# Editing a minibinder against a Methylobacterium FixH family protein

Target, a FixH family protein or one domain of it: MGTGVALASSFSRGSSDPYAFELVEREVKQGYGTTILVRLVDERTGKVVPDAVLFISRIDMSPHGMAAMTAPLELQADTMPGYYRFETDLSMEGAWALTLAAKIPGHPNPIQRRLVLQAVP

Starting binder, 90 residues: SNGRLESMTVEEVVTDDSTTITVTFTYENGDVYIVTIILDKDGEFVSVTVIDKDGVVRTFDKKDNVTVFLDEELGSLYIFVNDKLTIEIR

Modelled complex:
Amino acid sequence: MGTGVALASSFSRGSSDPYAFELVEREVKQGYGTTILVRLVDERTGKVVPDAVLFISRIDMSPHGMAAMTAPLELQADTMPGYYRFETDLSMEGAWALTLAAKIPGHPNPIQRRLVLQAVP
Amino acid sequence: SNGRLESMTVEEVVTDDSTTITVTFTYENGDVYIVTIILDKDGEFVSVTVIDKDGVVRTFDKKDNVTVFLDEELGSLYIFVNDKLTIEIR
Repeated sequence: MGTGVALASSFSRGSSDPYAFELVEREVKQGYGTTILVRLVDERTGKVVPDAVLFISRIDMSPHGMAAMTAPLELQADTMPGYYRFETDLSMEGAWALTLAAKIPGHPNPIQRRLVLQAVP
Repeated sequence: SNGRLESMTVEEVVTDDSTTITVTFTYENGDVYIVTIILDKDGEFVSVTVIDKDGVVRTFDKKDNVTVFLDEELGSLYIFVNDKLTIEIR
């Protein structure tokens, strides 16, 4: 396993990796103190990946063309390995895009994924 | 976090023996970070050097199990050494 250099936009190095972030719930409450729960899975096995380092987390309203509408994401320490619980403040109802990136030990290329969730009343 | 990013530039210089990629982050408060990545003629990683806002230079090479991740959309750069996040420019 060699040392790699990667660019975030589109650096798929030939092979699709088998990892996916999954929203535990695709609908969350619009408002203050909303919880978003995500897990990282190896799609080949269905098992969570317990030891990745999450290093990018961002949520915005880009699905509505409002990419500058962001919200804070506060990663909570009280989740099981492979699960990421965020607290956030979703000011508007509608679709929000959650962008996450993680480095998996022993894997040279980080993964980055975009998930869409709905903020509902 | 370094405050509001003013610009990020990426320059690539290719010679017979190497490719040099220089990423420069300039922040509105005047802070500058310069990241220089050297690849060999086969495109394999040789080294990365970071010059931080204080002029402190850090260099990592092939022995350090290095990953460099540039997110052009967010304007951020991350360097992992032995799977540990070691440099974060954002």

The site combines the target's N-terminal segment, a hydrophobic patch around F55 and I56, and the stretch from K103 to Q112. The binder's sixth strand pairs with the N-terminal segment, while its Y78 and F80, on the seventh strand, lie against the patch.

All structures and effects described here are computed predictions, not measurements. Each mutant is made from, and compared with, the best design so far, called the template.

## 1. Positions 66 and 71

With V to I at position 66 and D to Q at position 71, predicted affinity rises. Both sit on the binder's sixth strand. V66 offers just a backbone hydrogen bond to target T3, whereas I66 packs against T3 and pairs with the backbone of target G4. The longer, neutral Q71 keeps the contacts with target I56 and Q112 and adds packing against Q112. Either edit may be responsible, and both enter the template.

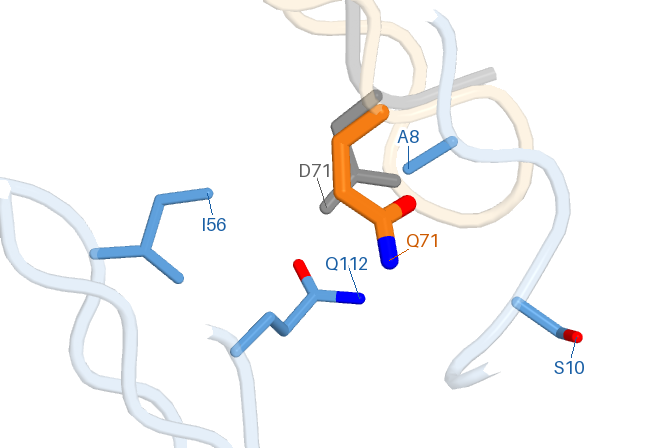
D to Q at position 71 near target I56 and Q112, with the old side chain gray, the new one orange and the target's residues blue. These views use one predicted model apiece and draw its polar contacts as dashes; some don't hold up in repeat predictions, and the text doesn't count them.

## 2. Position 78

Y to W at position 78 is predicted to stabilize the complex. Like tyrosine, tryptophan rests on target F55 and I56, and its broader ring may cover them better.

The pose also shifts. Binder I66, V68 and L70 now pair with target S9, L7 and V5, so the N-terminal segment runs the opposite way along the strand. Binder F45 moves from target V5 to A8 and S9, and binder I37 gains target L7. This rearrangement may contribute to the gain. W78 joins the template.

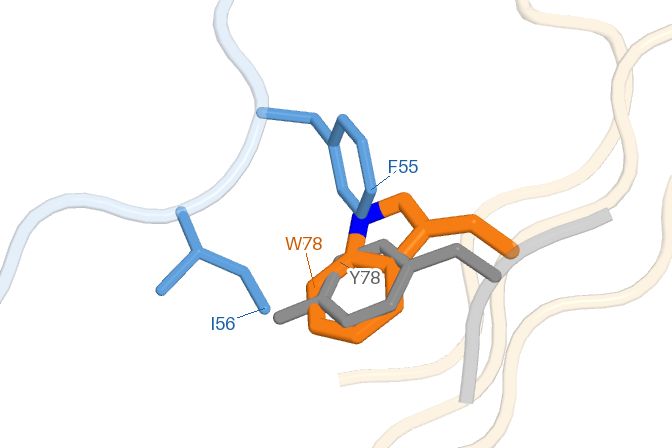
Y to W at position 78 beside target F55 and I56.

## 3. Positions 21 and 69

Combining I to Y at position 21 with F to W at position 69 gives a much poorer predicted binder, with no reliable pose. In the template, I21 on the second strand only grazes target L7, while F69 nestles among target G4, V5, A6, F55 and P110. Tryptophan may overfill that space, but the two edits cannot be separated.

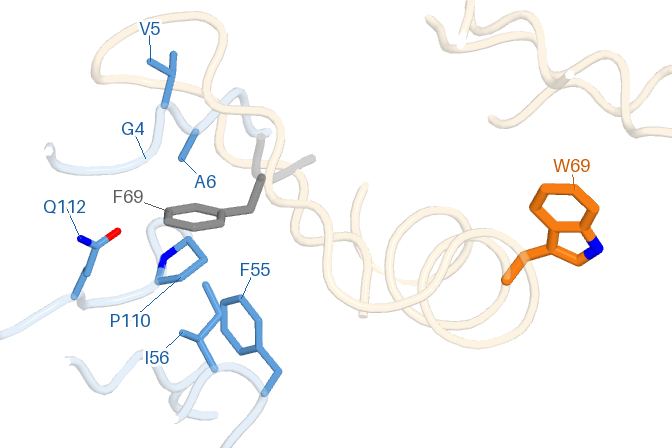
F to W at position 69, overlaid on the template's pose near target V5, A6, F55 and P110.

## 4. Positions 66 and 71

Predicted affinity falls sharply with I to V at position 66 and Q to S at position 71. V66 keeps its backbone bonds to target S9 but loses the packing. Q71 lies against target M1 and I56 and hydrogen-bonds to G2 and Q112, whereas serine just brushes target T3. Serine seems too short to bridge these regions, though either edit could contribute.

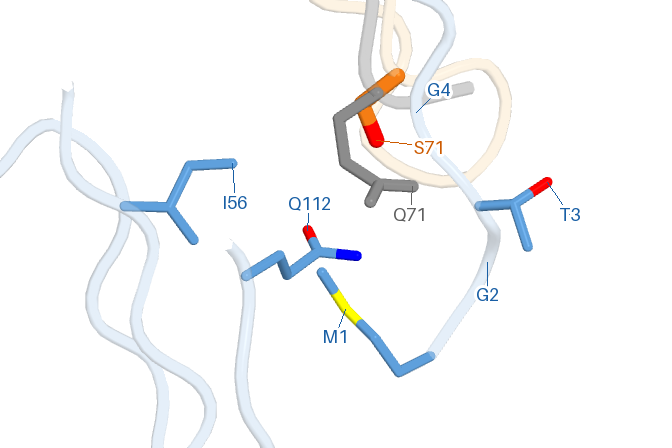
Q to S at position 71 near target M1, G2, T3, I56 and Q112.

## 5. Positions 42 and 78

The mutant with D to N at position 42 and W to F at position 78 comes out far behind in the prediction. Binder loop position 42 has no lasting target contact with either side chain. The binder docks differently, with F78 no longer on target F55 and I56. The smaller ring is the likelier cause, although this pair does not isolate it.

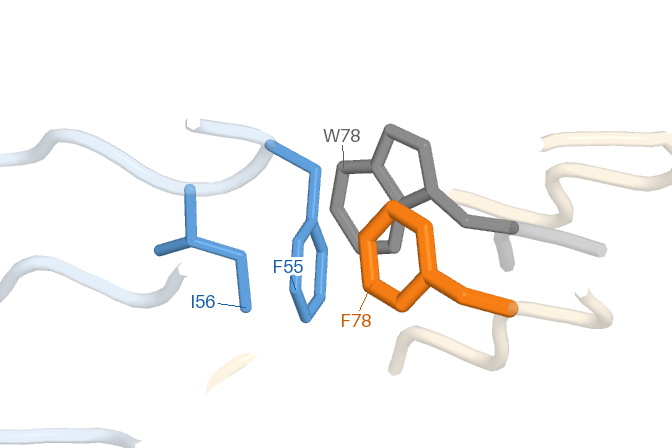
W to F at position 78 with target F55 and I56.

## 6. Position 80

F to L at position 80 is predicted to destabilize the complex greatly, leaving no dependable pose. Binder F80 contacts target V53, F55 and K103. Leucine is also hydrophobic, but probably cannot replace the flat ring between these side chains.

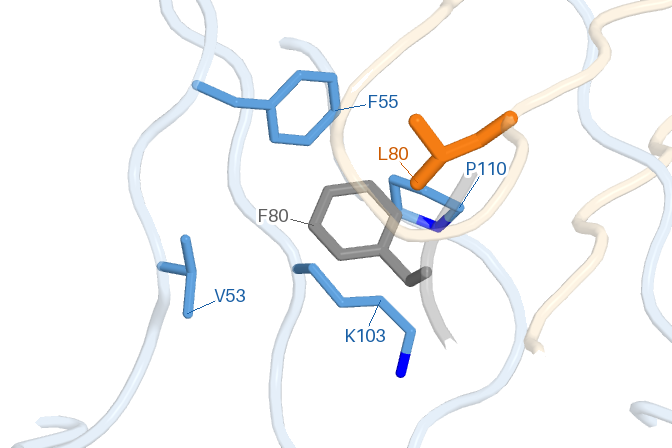
F to L at position 80, overlaid on the template's pose beside target V53, F55 and K103.

## 7. Position 67

After T to E at position 67, predicted affinity falls steeply and the pose becomes uncertain. Binder T67 packs against target K103 and P110 and hydrogen-bonds to the backbone of P108. Despite the nearby lysine, glutamate seems ill suited: it is longer and lacks a hydroxyl to donate to a backbone carbonyl.

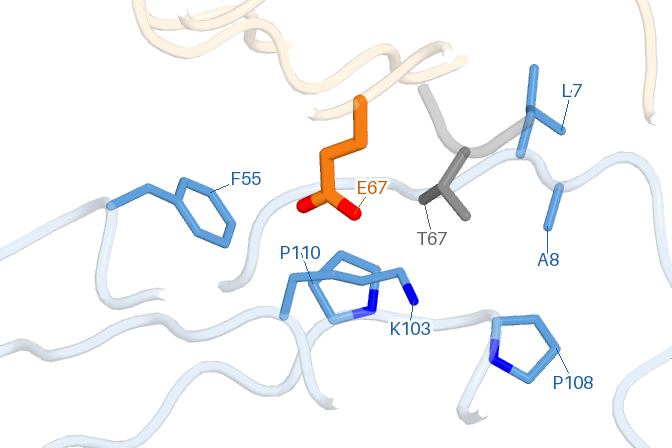
T to E at position 67, overlaid on the template's pose near target K103, P108 and P110.

## 8. Position 80

With F to Y at position 80, the mutant is predicted to bind far more weakly and finds no convincing pose. The only addition is a hydroxyl, which suggests that the space by target V53, F55 and K103 has no room or no partner for it.

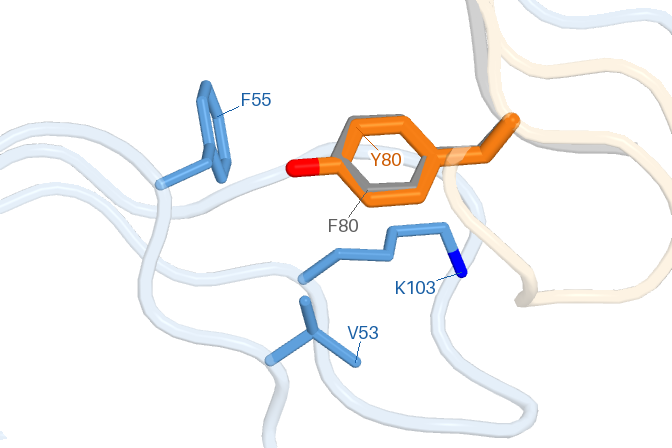
F to Y at position 80, overlaid on the template's pose beside target V53, F55 and K103.

## 9. Position 66

I to R at position 66 makes a far poorer predicted binder, whose placement is unresolved. Binder I66 both pairs with and packs against target S9. A long, charged side chain may unsettle this end of the paired strands, which branched isoleucine suits well.

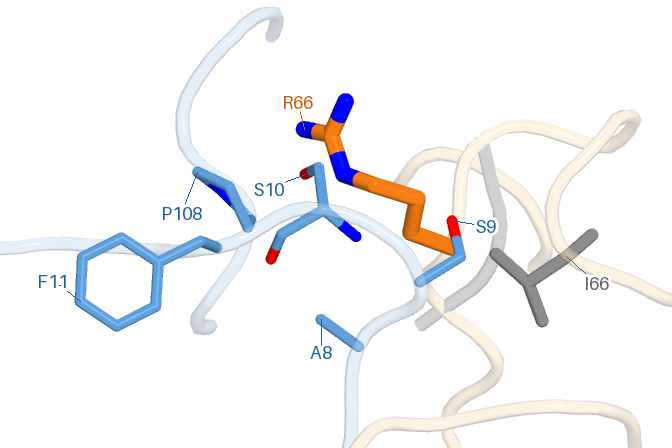
I to R at position 66, overlaid on the template's pose near target A8, S9 and S10.

## 10. Position 78

On its own, W to F at position 78 causes a large fall in predicted affinity. F78 still touches target F55 and I56, and binder R90 gains a hydrogen bond to the F55 backbone. However, binder D64 and I66 lose contacts with target S9, and binder Q71 leaves target M1. The larger ring may help maintain a pose that secures the N-terminal segment.

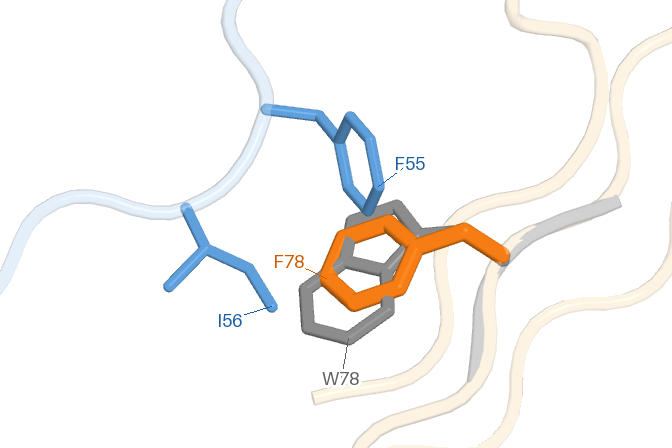
W to F at position 78 against target F55 and I56.

## 11. Position 45

F to L at position 45 puts the mutant far behind in the prediction. From a binder loop, F45 lies against target A8 and S9, but leucine makes no persistent contact. The pose shifts, binder I37 loses target L7, and binder D64 and I66 lose backbone bonds to target S9. The ring appears to brace the segment.

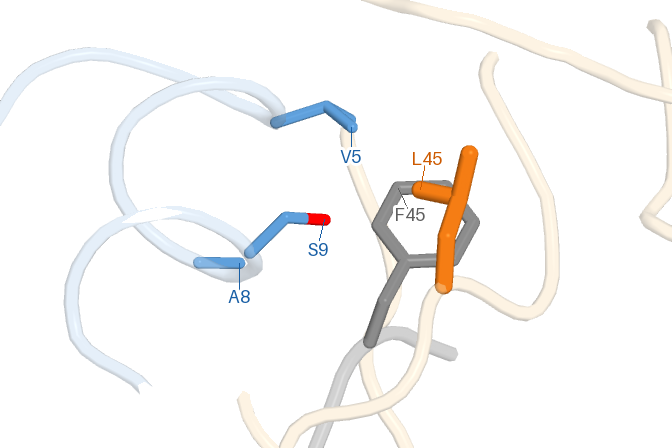
F to L at position 45 near target V5, A8 and S9.

## 12. Positions 66 and 70

Together, I to V at position 66 and L to A at position 70 are predicted to destabilize the complex strongly. Backbone pairing with target S9 and V5 survives, but V66 no longer packs against S9. Binder Q71 gives up target M1 and I56 while gaining a hydrogen bond to G4. Smaller side chains may support the strand less well, though neither edit can be singled out.

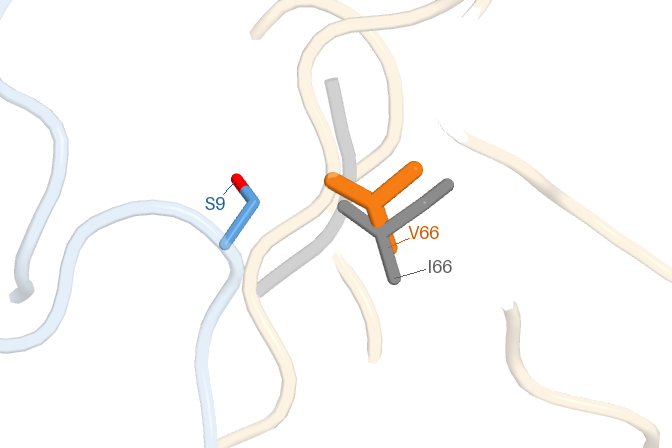
I to V at position 66 beside target S9.

## 13. Position 74

The mutant with L to Y at position 74 is predicted to bind much more weakly. Binder loop residue L74 touches target M1 and I56. Tyrosine instead lies against target R58 and hydrogen-bonds to D60. The pose shifts, and binder I37, F45 and I66 lose contacts with target L7, A8 and S9. New packing on target S10 and F11 apparently fails to compensate.

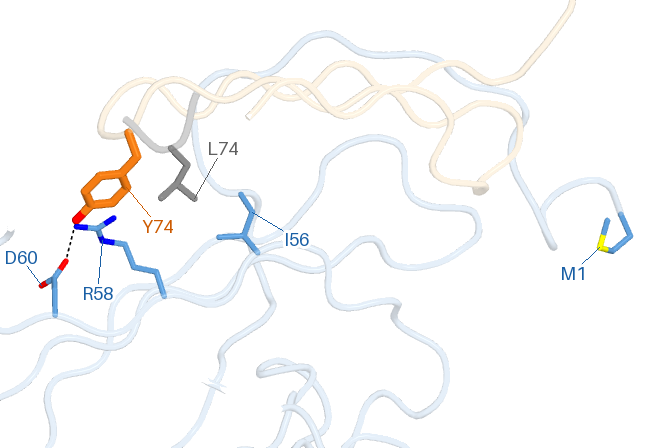
L to Y at position 74 among target M1, I56, R58 and D60.

## 14. Positions 66 and 78

Predicted affinity falls with I to V at position 66 and W to F at position 78. V66 retains only a backbone hydrogen bond to target S9, while F78 stays on target F55 and I56. Binder L74 gains target R58, and binder R90 bonds to the F55 backbone. The loss is milder than with F78 alone, for reasons the contacts leave unclear.

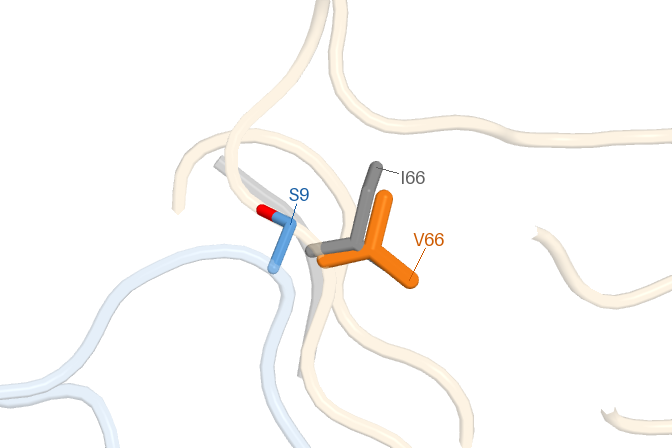
I to V at position 66 next to target S9.

## 15. Position 80

R in place of F at position 80 yields a much poorer predicted binder with no settled pose. Arginine would bring positive charge next to target K103 and hydrophobic V53 and F55. With the leucine and tyrosine results, this points to a need for a nonpolar ring of phenylalanine's size.

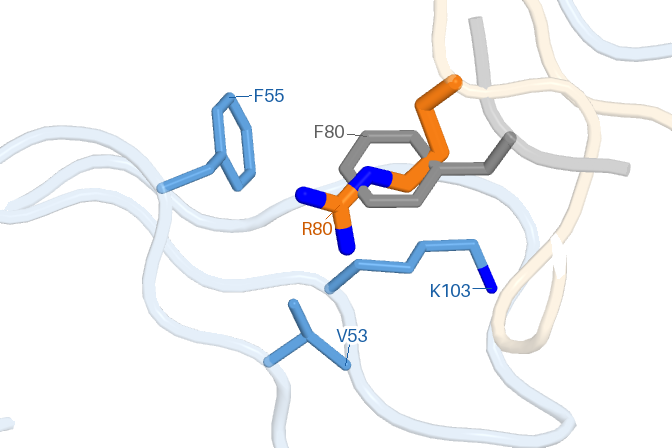
F to R at position 80, overlaid on the template's pose beside target V53, F55 and K103.

## 16. Positions 64 and 74

With D to S at position 64 and L to A at position 74, the mutant comes out far behind in the prediction. Binder loop residue S64 keeps the backbone bond to target S9. A74 no longer reaches target M1 or I56, and binder Q71 loses its contacts with target I56 and Q112. The shortened side chain at 74 is the more plausible cause, but is not tested alone.

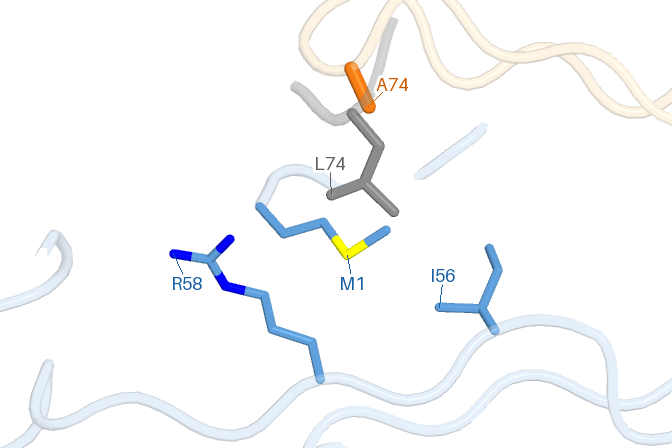
L to A at position 74 near target M1, I56 and R58.

## What the target wants

The best design is mutant 2, carrying I66, Q71 and W78. It is a far better predicted binder than the start, with a confidently modelled interface.

Final sequence: SNGRLESMTVEEVVTDDSTTITVTFTYENGDVYIVTIILDKDGEFVSVTVIDKDGVVRTFDKKDNITVFLQEELGSLWIFVNDKLTIEIR

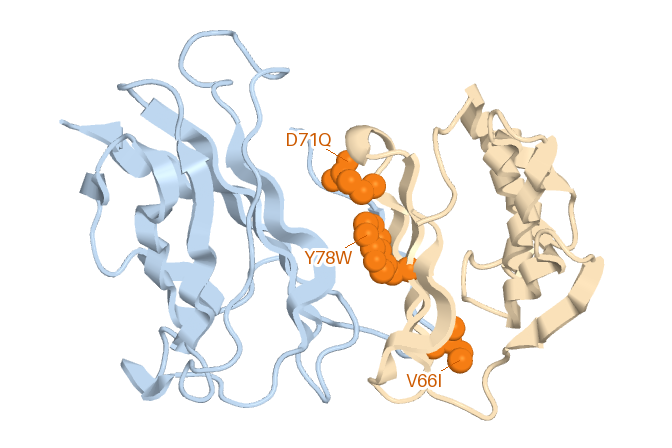
The final complex, with the target pale blue, the binder pale orange and the side chains that differ from the start as orange spheres.

The predictions favor a binder strand that pairs through positions 66, 68 and 70 with target S9, L7 and V5, backed by an aromatic ring at binder position 45. On the hydrophobic patch, they favor tryptophan at 78, phenylalanine at 80 and leucine at 74. A small hydrogen-bond donor, binder T67, suits the target loop at P108. Binder I66, F69, L70 and Q71 are also worth keeping, though the evidence comes largely from paired edits. Binder D83 forms a salt bridge with target K103 but is never varied.

The predictions disfavor smaller side chains at binder positions 45, 78 and 80, charged replacements at 66, 67 and 80, and tyrosine at 74 or 80.